A glutamate in the loop just beyond a helix stands out at this site on the small-conductance mechanosensitive channel of Alphaproteobacteria, offering a binder both a charged side chain and backbone for hydrogen bonding.

The target sequence is: MIIPNGQAWGDVITNYSANPTRRVDFAFSIDYGDDIDKAMEVIRETLMADERVRPEPEIFMAVTAHGESSVDLTARVWVETGDYWAVYFAGLKNVKEAFDKNGISIPYPHRVNIAKKG

The starting nanobody is: QVQLQESGGGLVQPGGSLRLSCAASGSISSIIKSGWYRQDPGKGRELVALIYSSGRIYYAGSVKGRFTISRDNAKNTVYLEMSSLKPEDTAVYYCNALIELETGLPRSFWGQGTQVTVSS

A model of the two together, with the target as the first chain:
């Protein structure tokens, strides 16, 4: 017996199930031509509409980088640990839909050319 | 155009009660959530209570057991019943609602605030 049982077992058991709440981190990219303040407002309103997102702590949002043709935004919310994945996937879908409704362009992972760069 | 109108604030003695109302008007498809914040001069706004469209309710720890939030969906109105009021509850109370407009785009709206003062 070479490896202590507690270390290997602890890694499997204690990660997320020990914490009653968990932070969900979102990353979004928008075109330079888009209104950053509008995009951040759309993200905030969309994510905070999900009742599984805890109202406190307040959502954290920031511009995290400026790419060559994009602006990167982050949003961080807190949820009950059991809701983590449901909120994560719902947030990705709902923000994409909200951006579409508000005319905000999202660079796709497949390097979609956006006409307003033209 | 959506407007939130608060009413029910005023001066009350410690231990007393007040009932705040906030009526939403305008081109409203639905109210996703609504509730109350409060603010002392020189401080940020503090969340007091929220009610979601599902009926789920949140209270700040400082008011739990003393305040009750409720709503009347037919009137697009949210209420805050405040009891056992303390001087620390003195603040301007703001109504807030996340509202889906008839165009289908949700937006956050705030009332102009109503003063609650708790003093002898």
């Amino acid at each position: 017996m070479i490896i202590p049982n507690g270390q290997a077992w602890g890694d499997v058991i204690t990660n997320y199930s020990a914490n009653p709440t968990r932070r969900v981190d979102f990353a979004f990219s928008i075109d330079y031509g888009d209104d950053i303040d509008k995009a951040m407002e759309v993200i905030r309103e969309t994510l905070m509409a999900d009742e599984r997102v805890r109202p406190e702590p307040e959502i954290f949002m920031a511009v995290t980088a400026h790419g060559e043709s994009s602006v990167d935004l982050t949003a961080r919310v807190w949820v009950e640990t059991g809701d983590y994945w449901a909120v994560y996937f719902a947030g990705l879908k709902n923000v994409k839909e909200a951006f579409d409704k508000n005319g905000i362009s999202i660079p796709y992972p497949h390097r979609v050319n956006i006409a307003k760069k033209g | 155009q959506v407007q939130l109108q608060e009413s029910g604030g005023g001066l009350v003695q410690p231990g007393g009660s007040l009932r705040l109302s906030c009526a939403a008007s305008g081109s409203i498809s639905s109210i996703i959530k609504s509730g109350w914040y409060r603010q002392d001069p020189g401080k940020g706004r503090e969340l007091v209570a929220l009610i979601y469209s599902s009926g789920r309710i949140y209270y700040a720890g400082s008011v739990k057991g003393r305040f009750t939030i409720s709503r009347d969906n037919a009137k697009n109105t949210v209420y805050l019943e405040m009891s056992s009021l303390k001087p620390e509850d003195t603040a301007v109370y703001y109504c807030n609602a996340l509202i889906e407009l008839e165009t289908g785009l949700p937006r956050s709206f705030w009332g102009q605030g109503t003063q609650v003062t708790v003093s002898s």

All structures and binding effects described here come from computational prediction, not laboratory measurement.

That glutamate is target E51, and the binder's CDR2 meets it with Y52, S54 and R56. Binder L47, L50 and Y58 cover target P55 farther along the loop. On the helical side, binder I32 and L98 rest against target A49, K33 hydrogen bonds to the backbone of target M48, and L105 reaches target N102. Each design is made from the best so far, the incumbent, and compared with it. Substitutions always refer to the binder.

The first design is L98K/E100L, and the predicted call is reduced binding. In CDR3, L98 lies against target E45 and A49, while E100 has no stable partner. The variant cannot be placed reliably. Lysine may suit the small nonpolar A49 poorly, despite the acid nearby, but the two substitutions are not separated.

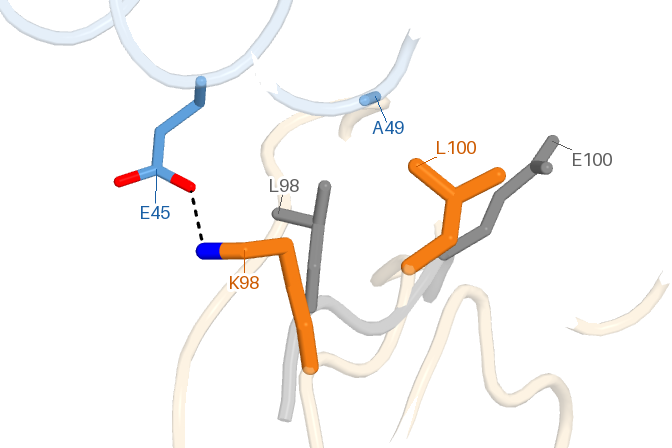
L98K/E100L near target E45 and A49, with old side chains gray, new ones orange and target residues blue. These views use one predicted model apiece and draw its polar contacts as dashes; a bond that most other predictions lack is treated as absent in the text.

I32V/Y52N/L105N is worth a look, because it greatly impairs predicted binding. It alters the side chains that meet target A49, E51 and N102, respectively, and no dependable complex emerges. A loss of nonpolar surface across all three CDRs is a plausible cause.

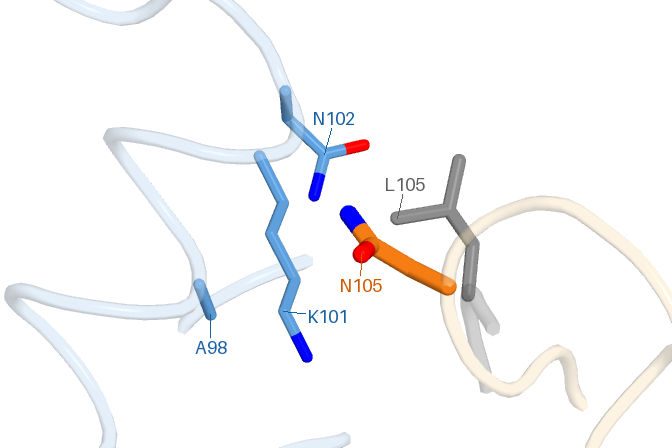
L105N laid onto the earlier design's pose, beside target A98, K101 and N102.

Once R56K/R107E is in the sequence, predicted affinity is higher, and this design becomes the incumbent. K56 lies against target E51 and hydrogen bonds to its backbone, just as arginine does. In CDR3, E107 gives up a glancing contact with target E45. These contacts do not explain the gain.

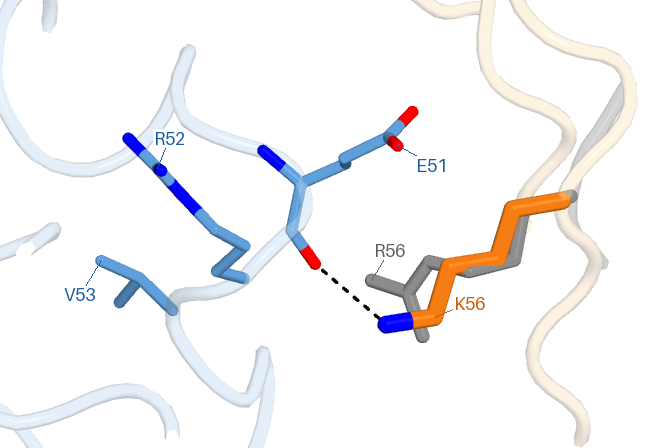
R56K beside target E51, R52 and V53.

For L50S/Y58D, the prediction is much weaker binding. Both original CDR2 residues cover target P55, and Y58 also hydrogen bonds to target E56. The variant's position is uncertain, but smaller polar groups would probably uncover the proline and bring an acid close to that glutamate.

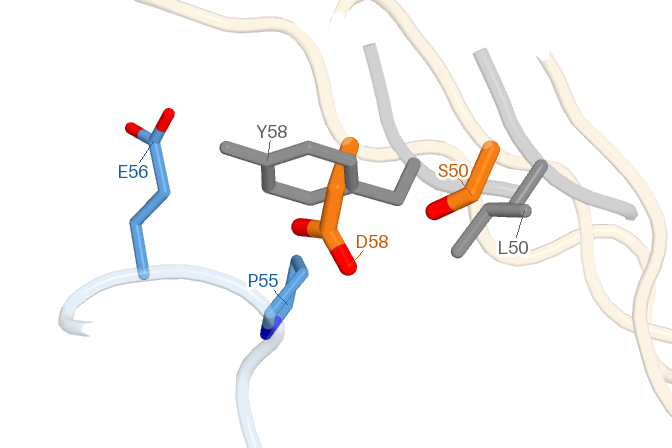
L50S/Y58D beside target P55 and E56.

K56R merits attention, because it impairs modelled binding. Restoring arginine leaves the same packing and backbone hydrogen bond at target E51. With E107 retained, the comparison isolates a preference for lysine in this background, although the contacts give no reason for it.

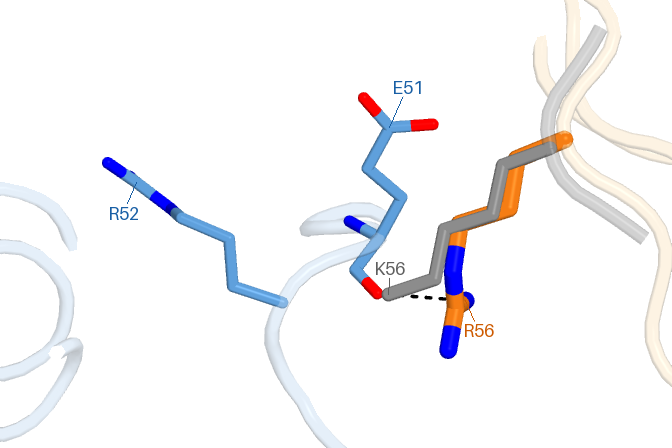
K56R beside target E51 and R52.

With K33W/T103Y/G104Q in place, expected affinity is far lower. In CDR1, W33 keeps the hydrogen bond to the backbone of target M48. In CDR3, Y103 has no lasting partner, like the threonine it replaces, and Q104 loses glycine's faint touch on target K101. Added bulk or reduced loop flexibility could be responsible.

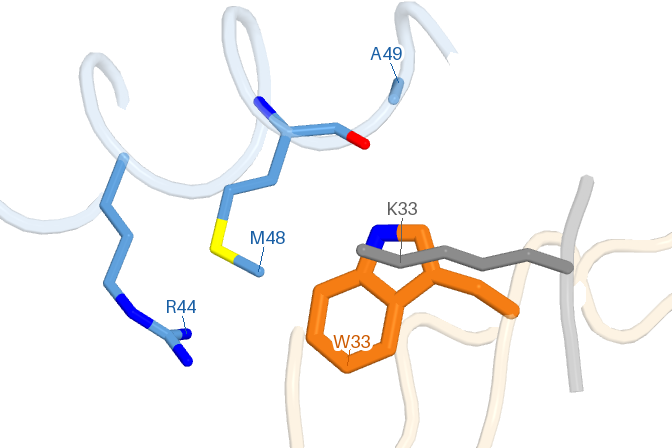
K33W beside target R44, M48 and A49.

Next comes Y52H/T103E, with a prediction of sharply reduced binding. Binder Y52 leans on target E51, whereas T103 makes no regular contact, and the variant finds no reliable placement. The smaller imidazole may fill the tyrosine's space poorly, though extra negative charge near an acidic site could also contribute.

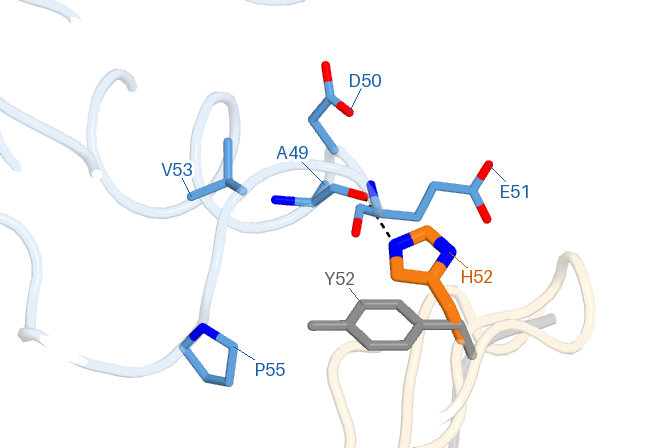
Y52H among target A49, D50, E51, V53 and P55.

L50P/L105Q is of interest, because it severely impairs computed binding. The leucines meet target P55 and N102, respectively, and their replacements leave the complex unresolved. Proline may distort the strand leading into CDR2, while glutamine makes the CDR3 contact surface more polar.

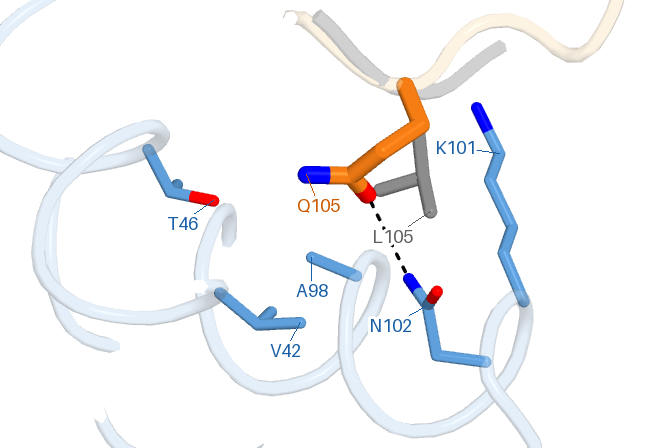
L105Q near target V42, T46, A98, K101 and N102.

Once L105Y is introduced, predicted affinity is about the same. Where leucine meets target N102, tyrosine also reaches target K38, V42 and E45 and hydrogen bonds to that lysine. The cost of stripping water from charged groups may offset the broader contact. The incumbent keeps L105.

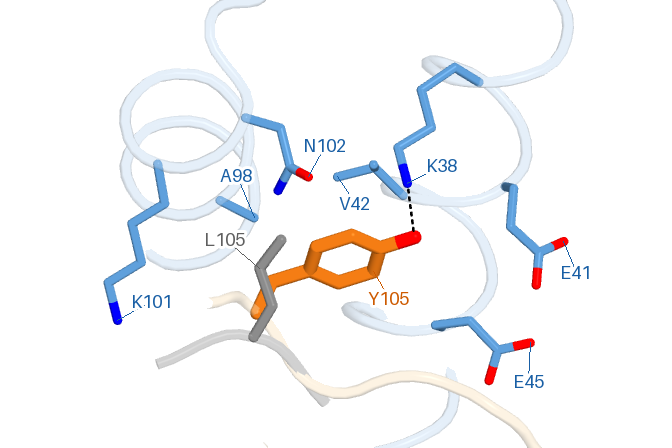
L105Y beside target K38, V42, E45 and N102.

For K33Y/K56R/E100L, the predicted call is enhanced binding, and all three substitutions are carried forward. Y33 packs against target M48 in place of lysine's backbone hydrogen bond, R56 forms a salt bridge with target E51, and position 100 still has no steady partner. Elsewhere, binder L98 gains contact with target M48, P106 meets target A49, and the S108 backbone hydrogen bonds to target E45. An aromatic ring suits methionine, but no single substitution can take the credit. Arginine, unfavorable earlier, may either benefit from the new setting or be outweighed by its companions.

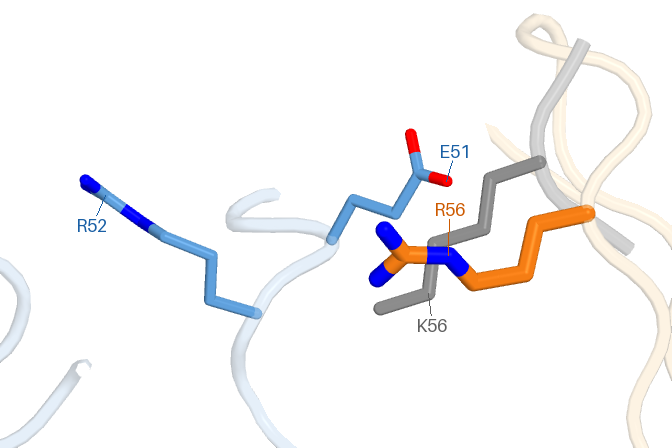
K56R with target E51 and R52.

G104L deserves a look, because it weakens predicted binding. Leucine only grazes target K101, as glycine does, while binder R56 loses its packing against target E51. Glycine may permit a CDR3 shape that helps seat the rest of the binder.

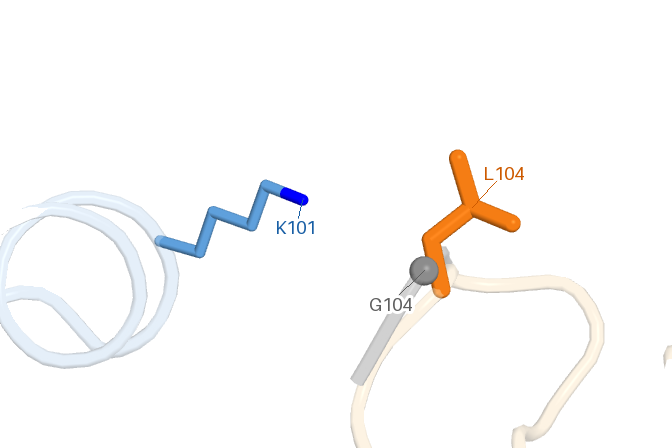
G104L beside target K101.

With Y52F in the sequence, modelled affinity is far lower. Phenylalanine still meets target E51 and adds target P55, but the binder shifts and its L105 leaves target A98. Since only a hydroxyl is removed, that group probably helps set the binder's orientation.

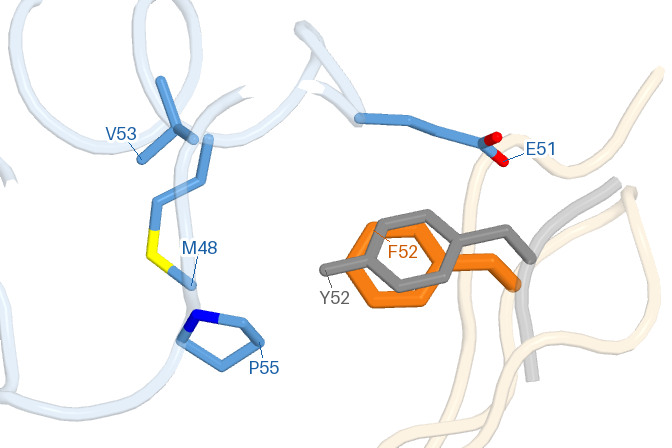
Y52F among target M48, E51, V53 and P55.

The call on Y52H/R56Y is a large drop in predicted binding. Both original residues press against target E51, with R56 supplying a salt bridge. No trustworthy arrangement emerges for the variant. Removing the positive charge while shrinking the neighboring ring plausibly leaves the glutamate poorly matched.

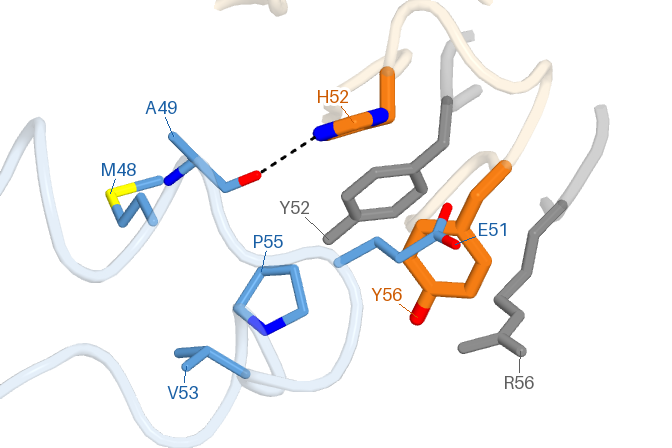
Y52H/R56Y near target M48, A49, E51, V53 and P55.

L98W is worth examining, because it greatly impairs expected binding. Leucine fits against target E45, M48 and A49 on the face of the helix, whereas the tryptophan variant cannot be positioned with confidence. The indole is probably too large for this space.

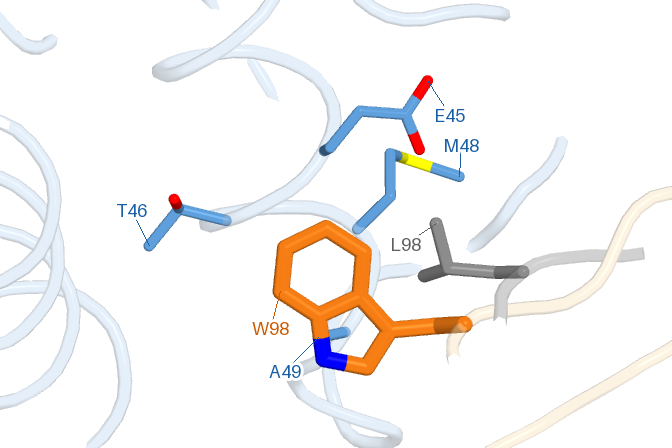
L98W against target E45, T46, M48 and A49.

Once Y58H/P106H is present, computed affinity is essentially unchanged, and the incumbent stays. H58 preserves the contact with target P55 and the hydrogen bond to target E56, though it no longer packs against the latter. In CDR3, H106 keeps target A49 but loses E45, and binder L105 leaves target A98. A ring that can hydrogen bond seems adequate at position 58, unless the two substitutions offset each other.

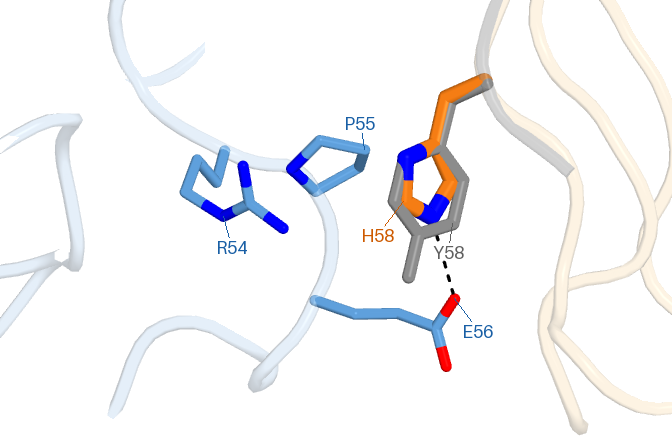
Y58H beside target R54, P55 and E56.

For Y33T/T103R, the prediction is greatly reduced binding. Binder Y33 covers target M48, and T103 just brushes target K101. The variant has no settled placement. Threonine may be too short to reach the methionine, and arginine may be repelled by the lysine.

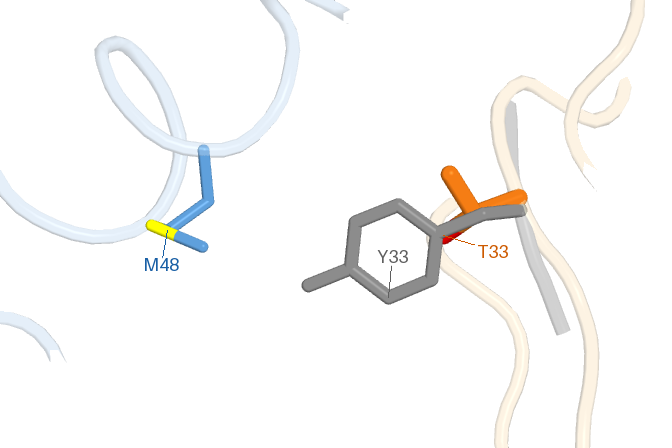
Y33T beside target M48.

P106Y merits a look, because it improves predicted binding, and it becomes the incumbent. Tyrosine retains proline's contacts with target E45 and A49 and extends to target T46. CDR2 adjusts too: Y52 hydrogen bonds to the backbone of target M48, R56 forms a salt bridge with target E80, and Y58 trades its contacts with target E56 for a hydrogen bond to the backbone of target E51. The benefit may come from both fuller coverage of the helix and this reseating.

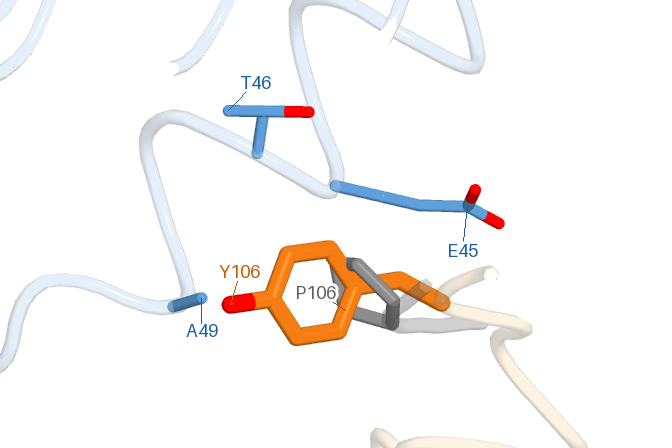
P106Y against target E45, T46 and A49.

With I32R/L50M/Y58E in place, predicted affinity is far lower. In the incumbent, I32 meets target A49, L50 meets target P55, and Y58 lies along target R54 and P55. The variant yields no reliable complex. Replacing nonpolar and aromatic surfaces with charges is a likely cause, but the individual effects are unknown.

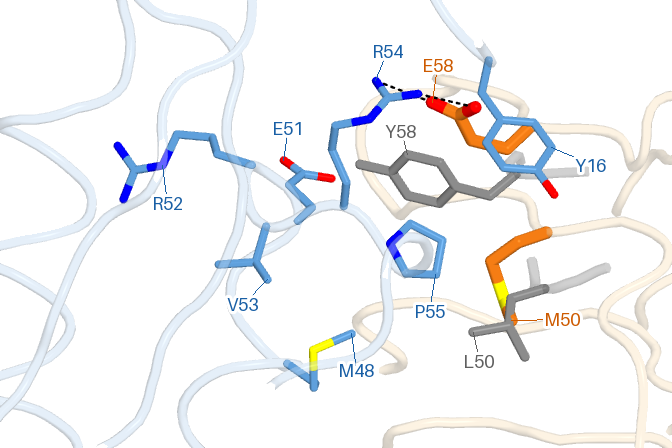
L50M/Y58E near target M48, E51, R54 and P55.

The best design overall carries K33Y/E100L/P106Y/R107E, with position 56 back at its original arginine. It is predicted to bind far better than the start, and its interface is modelled with confidence.

Its sequence is: QVQLQESGGGLVQPGGSLRLSCAASGSISSIIYSGWYRQDPGKGRELVALIYSSGRIYYAGSVKGRFTISRDNAKNTVYLEMSSLKPEDTAVYYCNALILLETGLYESFWGQGTQVTVSS

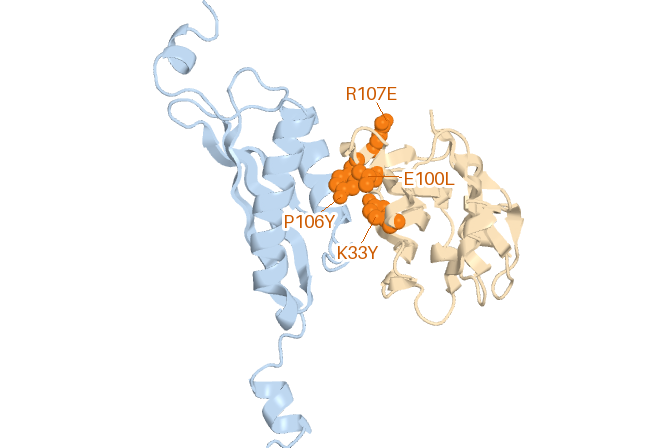
The final complex, with the target pale blue, the binder pale orange and side chains that differ from the start as orange spheres.

The predictions favor a binder that covers the target's helix with nonpolar and aromatic side chains and meets the following loop with well-placed polar groups. On the helix, this means binder I32 and a moderately sized L98 against target A49, Y33 on target M48, and Y106 across target E45, T46 and A49. Around target E51, it means binder Y52 with its hydroxyl, a hydrogen bond from S54, and a basic residue at 56, where the choice of lysine or arginine may depend on context. Target P55 is served by binder L47, L50 and a ring at 58.

Single substitutions give the firmest support for binder Y52, L98, G104 and Y106, and suggest that broader contact at 105 need not add predicted affinity. The predictions disfavor tryptophan at 98, leucine at 104 and removal of the hydroxyl at 52. Less directly, the combined substitutions argue against acids at 58, serine or proline at 50, and charged side chains facing target A49.